# Side-chain preferences of a minibinder against a bacterial FAD-binding domain

The starting design is a 77-residue minibinder that lays its β-strands against the FAD-binding PCMH-type domain of UDP-N-acetylenolpyruvoylglucosamine reductase from Clostridium perfringens.

Target sequence: RVGGPADILVTPVNEEQVVNTLKLCREYNVPYFILGNGSNILVKDGGISGVVIKFNKLNKITTEGNCVTAQSGALLKDVSKAALENNLRGFEFACGIPGSIGGAVFMNAGAYDGEMAHVIKSARVIDENCNIKNLTKEELELGYRSSIVMKKGYVVIEATVELESG

Starting binder sequence: MATAKYKEDSLEIRIEKKNGKYEVRVKYDDESLVKSAKADGLMVFKVNGKTVIVYISDDTVSALLPDGRTIELELEN

Folding the sequences together gives this model.
Amino acid sequence: RVGGPADILVTPVNEEQVVNTLKLCREYNVPYFILGNGSNILVKDGGISGVVIKFNKLNKITTEGNCVTAQSGALLKDVSKAALENNLRGFEFACGIPGSIGGAVFMNAGAYDGEMAHVIKSARVIDENCNIKNLTKEELELGYRSSIVMKKGYVVIEATVELESG
Amino acid sequence: MATAKYKEDSLEIRIEKKNGKYEVRVKYDDESLVKSAKADGLMVFKVNGKTVIVYISDDTVSALLPDGRTIELELEN
Repeated sequence: RVGGPADILVTPVNEEQVVNTLKLCREYNVPYFILGNGSNILVKDGGISGVVIKFNKLNKITTEGNCVTAQSGALLKDVSKAALENNLRGFEFACGIPGSIGGAVFMNAGAYDGEMAHVIKSARVIDENCNIKNLTKEELELGYRSSIVMKKGYVVIEATVELESG
Repeated sequence: MATAKYKEDSLEIRIEKKNGKYEVRVKYDDESLVKSAKADGLMVFKVNGKTVIVYISDDTVSALLPDGRTIELELEN
């Protein structure tokens, strides 16, 4: 890559840092790009001179009952593994899908025998006004490679799937 | 107390860390702005019509300068 301006790489460790980063970028008209959440920016020589947000440190996975809750940066393979380790079935389709659960909610990721719409219970998102909302399965409007998150430009911070014992 | 400083032409950036809190000063020509933070994170400064973005994580300071360059500084005692 030829030299030129570079982006500031921001790696939030909690939701407050995500919200504050988005608020600042929007308030000051700072270009930003979220890696792995369905956003694509064509980067030319000289970069974009803005903020790149990577959710790799926002990856906590917890299980309660039949539900697995994962922060947006959690990899699908890790969420699938956590589900199986807790004797929960229904998320096996995701183990071979590259990327994070946040990206999977964004585009309703799927494979031969499953998709996020089959298992999603809810997702916590940051809306266009930097408010956190909890969206139900129905409110997410998951369809073929689409979601309300994609349509409205929301940012997924956490997702909960509801699986089966067994 | 740990500090970092950058100065080039009209731009000065100074960061001080004391007791886990940060004070960041950005000066461009005759105008300056100081912001404080209790934790790591992003800061945006608009000083004399110029935008400077400062990101602090684990004692590493990154800054995006008005001309689009990114610099990295380490806090030193």

All structures and binding outcomes here are predictions from modelled interfaces, not measurements.

The binder's L42, V44 and K46 rest on a target helix bearing T21, L24 and Y28, and its K35 hydrogen-bonds to Y28. Binder I53 meets target V30, while binder Y55 covers I8 and V10 of a target strand and hydrogen-bonds to the T11 backbone. Binder L64 lies against target I8, S49 and G50, and binder T70 hydrogen-bonds to the backbone of target A6.

Mutations always refer to the binder. Each variant is built on and compared with the template, the best design so far.

## 1. L64K

Our calculations indicate that L64K favors complex formation. Lysine keeps leucine's packing on target I8, S49 and G50 and adds a hydrogen bond to the A6 backbone. A hydrocarbon stem with a polar tip seems to suit this mix of nonpolar surface and loop backbone. K64 enters the template.

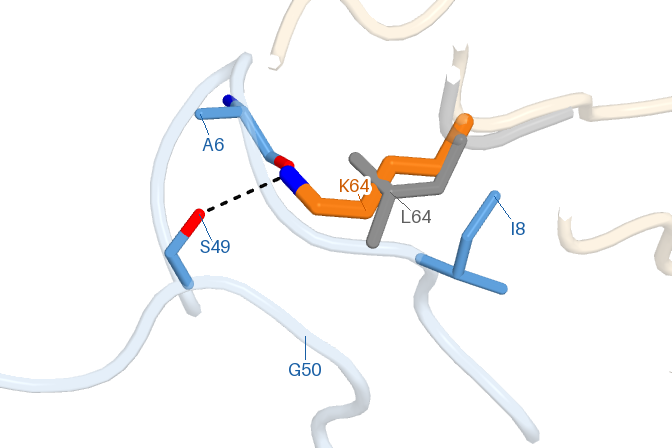
L64K beside target A6, I8, S49 and G50, with the old side chain gray, the new one orange and target residues blue. Each close-up shows one of several predicted models, with close polar atoms joined by dashes; the text follows the consensus of the predictions, so the two can differ.

## 2. T70L

On this prediction, T70L would make binding much weaker. Leucine still touches target A6 but cannot reproduce threonine's hydrogen bond to its backbone, and binder K64 loses contact with target S49. This loop appears to need a polar partner.

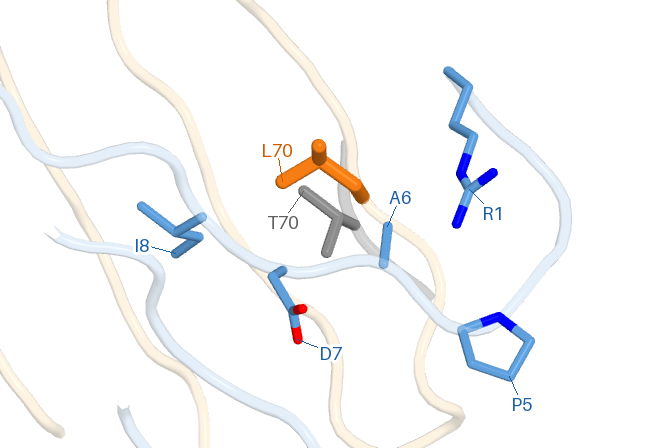
T70L near target P5, A6, D7 and I8.

## 3. L42F

The model estimates that L42F greatly diminishes binding. Leucine sits against T21 and L24 of the target helix, whereas the phenylalanine variant cannot be placed reliably. The rigid ring may be too bulky, although no dependable contacts exist to confirm this.

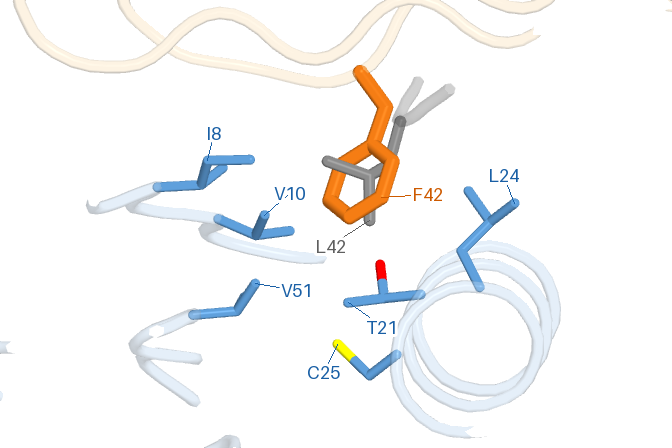
L42F with target T21, L24 and C25.

## 4. I53F and K64Y

Following I53F and K64Y, the complex is predicted to be far less stable. The template's I53 packs on target I8 and V30, and its K64 bonds to the A6 backbone. With both rings installed, the binding geometry becomes uncertain. Crowding around I8 is plausible, but either mutation could be responsible.

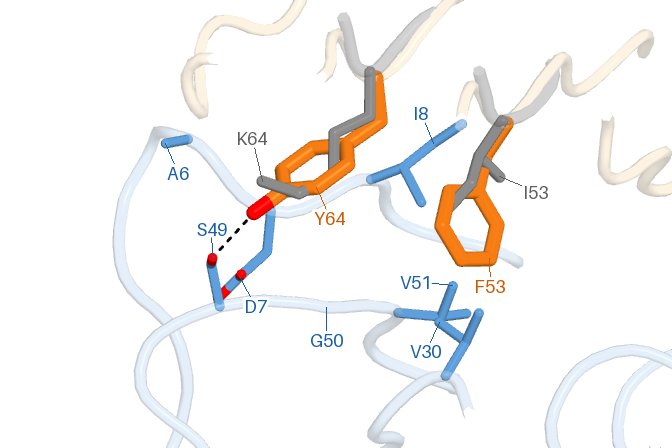
I53F and K64Y with target A6, I8, V30, S49 and G50.

## 5. S62G and K64R

According to the structural model, S62G with K64R sharply decreases binding, and no convincing arrangement emerges. Binder S62 only grazes target I8, but glycine may loosen its strand. Arginine keeps the charge of K64, yet its broader tip may fit poorly beside target A6. These effects cannot be separated.

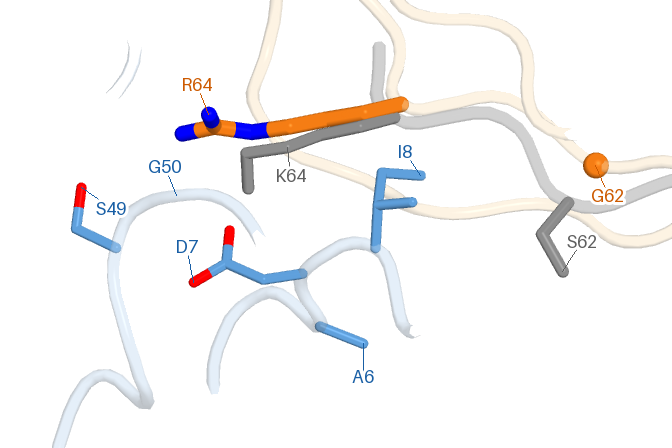
S62G and K64R near target A6, I8, S49 and G50.

## 6. Y55F

In the Y55F variant, predicted recognition of the target is much poorer, with no reliable docking. Tyrosine packs on target I8 and V10 and bonds to the T11 backbone. Phenylalanine lacks only the hydroxyl, which suggests that this group helps fix the binder in place.

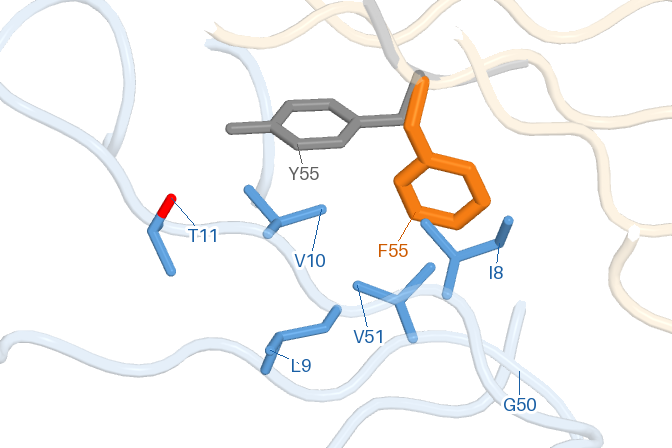
Y55F overlaid on the template, with target I8, L9, V10 and T11.

## 7. L42A and V44A

Our calculations indicate that L42A with V44A strongly disfavors complex formation, leaving the binder's position unresolved. In the template, L42 covers target T21 and L24, and V44 meets Y28. Two methyl groups probably offer the helix too little nonpolar surface, though the share of each mutation is unknown.

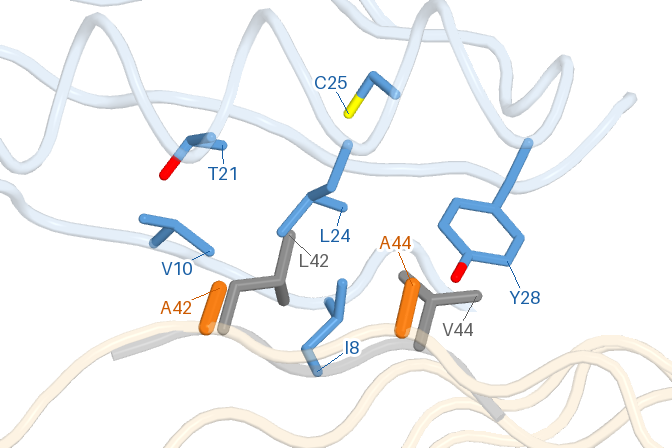
L42A and V44A opposite target T21, L24 and Y28.

## 8. D40H and S57D

On this prediction, D40H with S57D would make binding weaker. Binder position 40 only brushes target Q17 before and after. At binder position 57, aspartate turns a marginal contact with the target's K57 into a salt bridge. The contacts do not explain the decline, but they show that a new charge pair need not yield a better design.

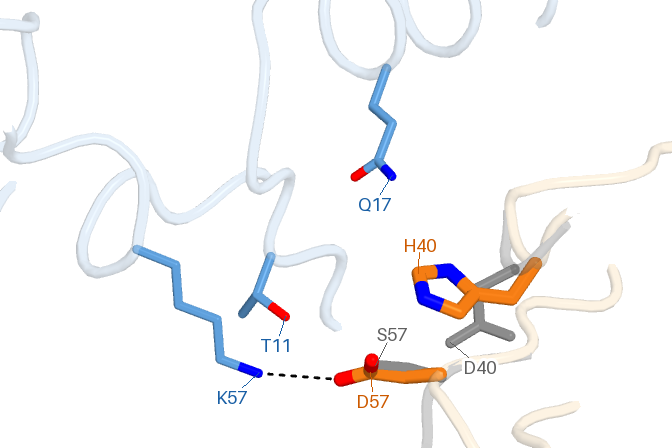
D40H and S57D with target T11, Q17 and K57.

## 9. A63P

The model estimates that A63P greatly diminishes binding. Alanine's faint contact with target I8 disappears, binder L42 loses target T21, and binder K64 loses target S49. Proline lacks the amide hydrogen used in strand pairing, so it probably distorts the sheet that presents these side chains.

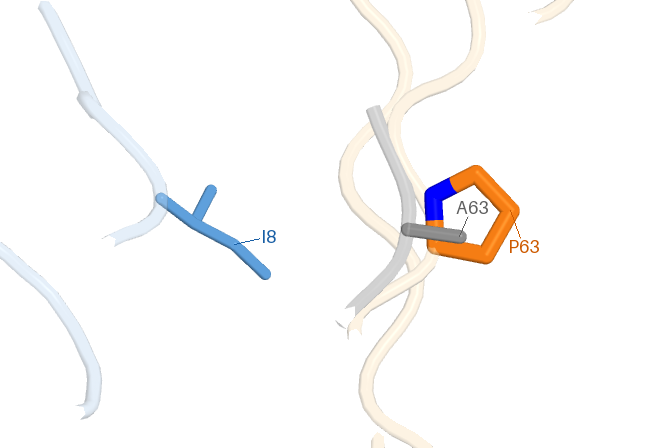
A63P beside target I8.

## 10. S57A and T70R

Following S57A and T70R, the complex is predicted to be more stable. Alanine gives up serine's slight contact with target K57. Arginine replaces threonine's bond to the target A6 backbone with one to the P5 backbone, and packs on I8 as well as A6. Its reach and polar tip offer a plausible explanation, but neither mutation is tested alone. Both join the template.

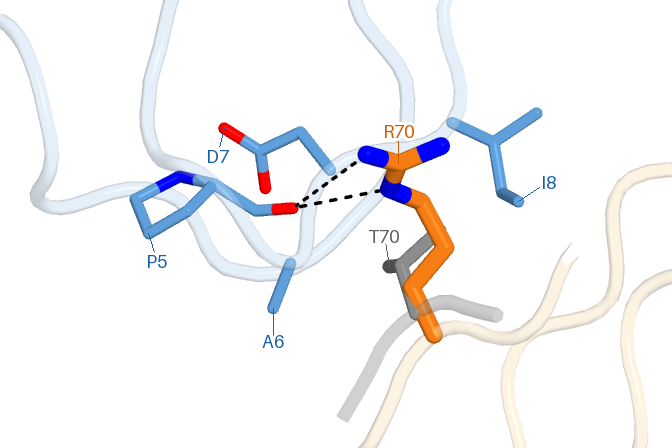
T70R with target P5, A6, D7 and I8.

## 11. L42R

According to the structural model, L42R sharply decreases binding, and no trustworthy complex forms. Arginine would bring a long, charged side chain to where leucine meets target T21 and L24. Together with the phenylalanine and alanine variants, this suggests a need for a medium-sized aliphatic residue.

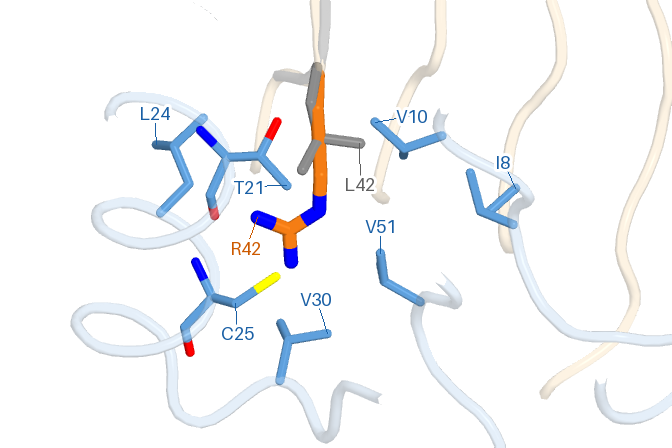
L42R overlaid on the template, with target T21, L24, C25 and V30.

## 12. V44I

In the V44I variant, predicted recognition of the target is better. The template's valine packs only on target Y28, whereas isoleucine also reaches L24 and V30. The extra carbon apparently fills nonpolar space while preserving the β-branching that suits a strand. I44 is carried forward.

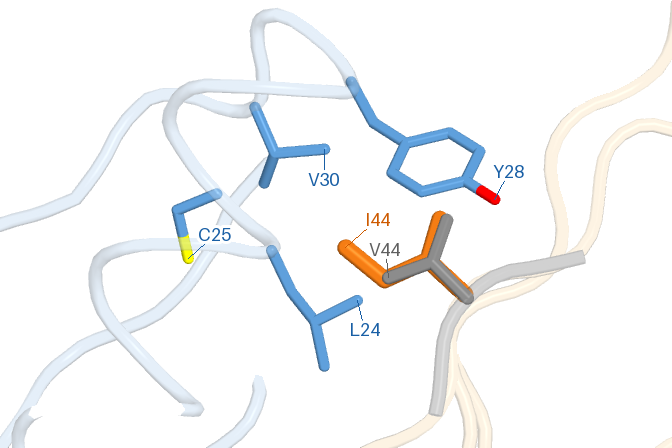
V44I among target L24, C25, Y28 and V30.

## 13. T51L

Our calculations indicate that T51L favors complex formation. Threonine makes no persistent target contact, but the longer leucine packs on target Y28. This probably extends the hydrophobic cover over the ring, and L51 joins the template.

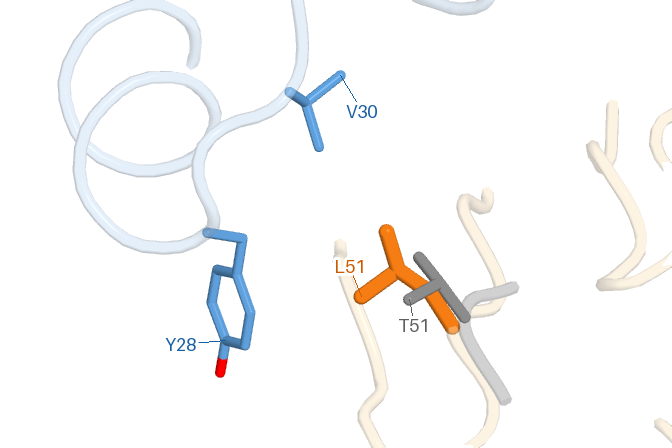
T51L near target Y28 and V30.

## 14. Y55E

On this prediction, Y55E would make binding much weaker, with no well-defined placement. In this template, tyrosine spans target I8, L9 and V10 and hydrogen-bonds to T11, including its backbone. Glutamate removes both ring and hydroxyl and brings charge to a largely nonpolar patch, a likely mismatch.

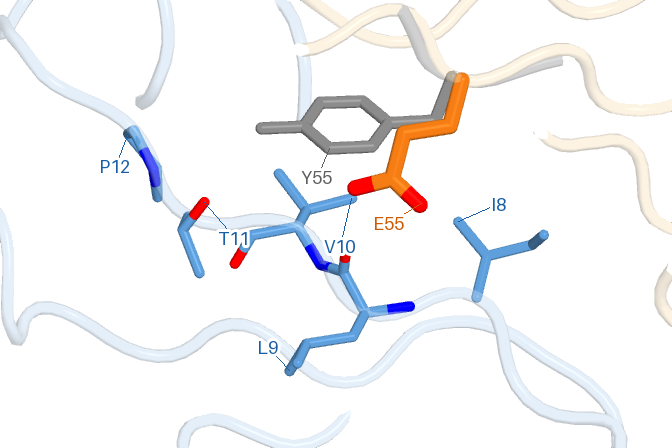
Y55E overlaid on the template, with target I8, L9, V10 and T11.

## 15. L51A and R70A

The model estimates that L51A with R70A diminishes binding. A51 no longer reaches target Y28. A70 only skims target R1, A6 and I8, losing the bonds that arginine makes in this template to the P5 and D7 backbone. Binder Y55 also loses a bond to target T11. Either truncation could contribute.

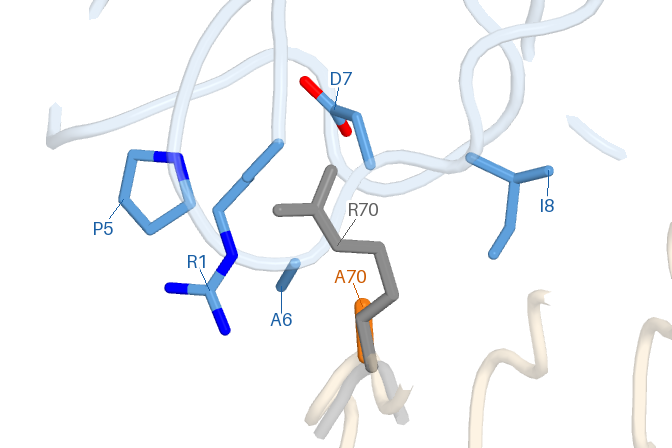
R70A with target R1, P5, A6, D7 and I8.

## 16. A63S

Following A63S, the complex is predicted to be about equally stable. Both residues make only glancing contact with target I8. Unlike proline, serine preserves the backbone amide, which may explain why it is tolerated. The template keeps A63.

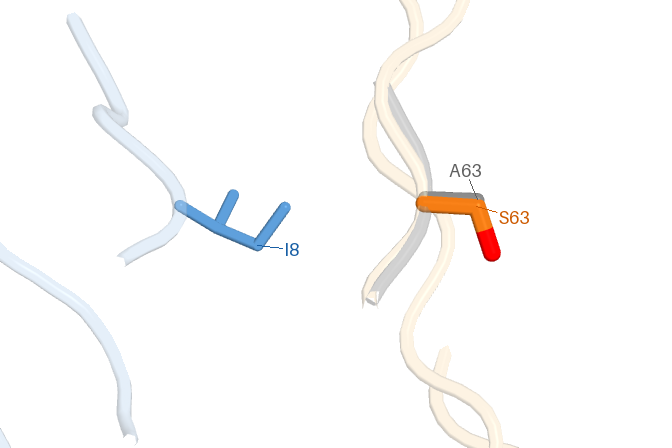
A63S beside target I8.

## 17. D40T and K46S

According to the structural model, D40T with K46S sharply decreases binding. Binder position 40 loses the hydrogen bond its backbone makes to target Q17, while position 46 stays marginal to target Y28. Elsewhere, a bond from binder Y55 to target T11, the salt bridge from binder D58 to target K57, and K64's packing on target S49 all disappear. These scattered losses suggest a shift of the binder, attributable to neither mutation alone.

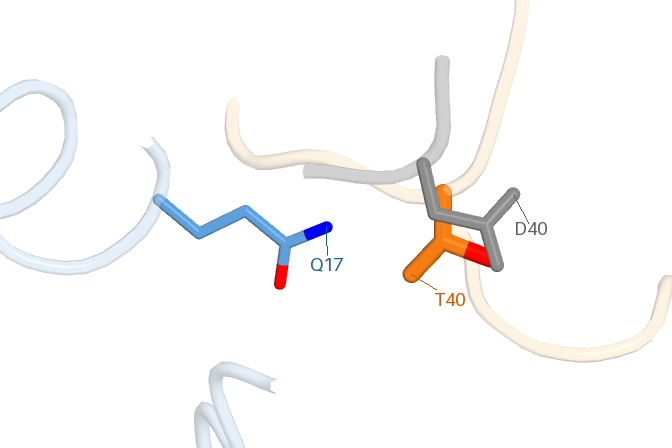
D40T next to target Q17.

## 18. Y55F

In the Y55F variant of the current template, predicted recognition is poorer. This time the binder stays docked, and phenylalanine retains the packing on target I8, L9 and V10. The hydrogen bonds to T11 vanish, as does the bond from binder K64 to target A6. The milder penalty than in variant 6 may reflect the additional contacts gained since, but the hydroxyl appears valuable in both settings.

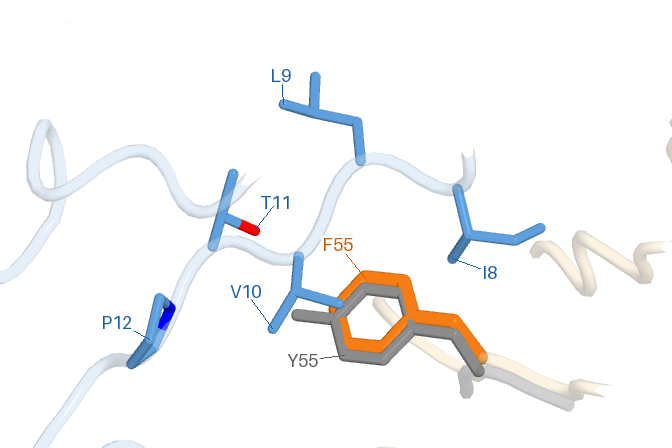
Y55F with target I8, L9, V10, T11 and P12.

## What the predictions favor

The best design is variant 13, which carries V44I, T51L, S57A, L64K and T70R. It is predicted to bind far better than the starting design, through a confidently modelled interface.

Final binder sequence: MATAKYKEDSLEIRIEKKNGKYEVRVKYDDESLVKSAKADGLMIFKVNGKLVIVYIADDTVSAKLPDGRRIELELEN

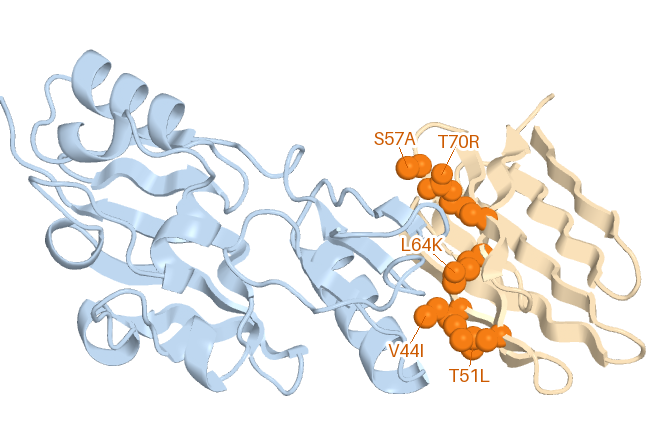
The final complex, with the target pale blue, the binder pale orange and side chains that differ from the start as orange spheres.

Against the target helix, the predictions favor medium-sized aliphatic side chains: binder L42 on T21 and L24, I44 on L24 and Y28, and L51 on Y28. Binder I53 continues this surface across target I8 and V30. On the target strand they favor tyrosine at binder position 55, with its ring over I8 to V10 and its hydroxyl available to T11.

At the target's loops, the preference is for long hydrogen-bond donors that also pack. Binder K64 bonds to target S49 and the A6 backbone, and binder R70 to the P5 and D7 backbone, while both rest on I8. Binder K35, D40 and D58 add polar links to target Y28, Q17 and K57, respectively, although their individual worth is not established.

The predictions argue against a ring or arginine at binder position 42, phenylalanine or glutamate at 55, proline at 63 and leucine at 70. They also disfavor, as pairs only, truncating 42 and 44 or 51 and 70, placing rings at 53 and 64, and combining S62G with K64R, D40H with S57D, or D40T with K46S.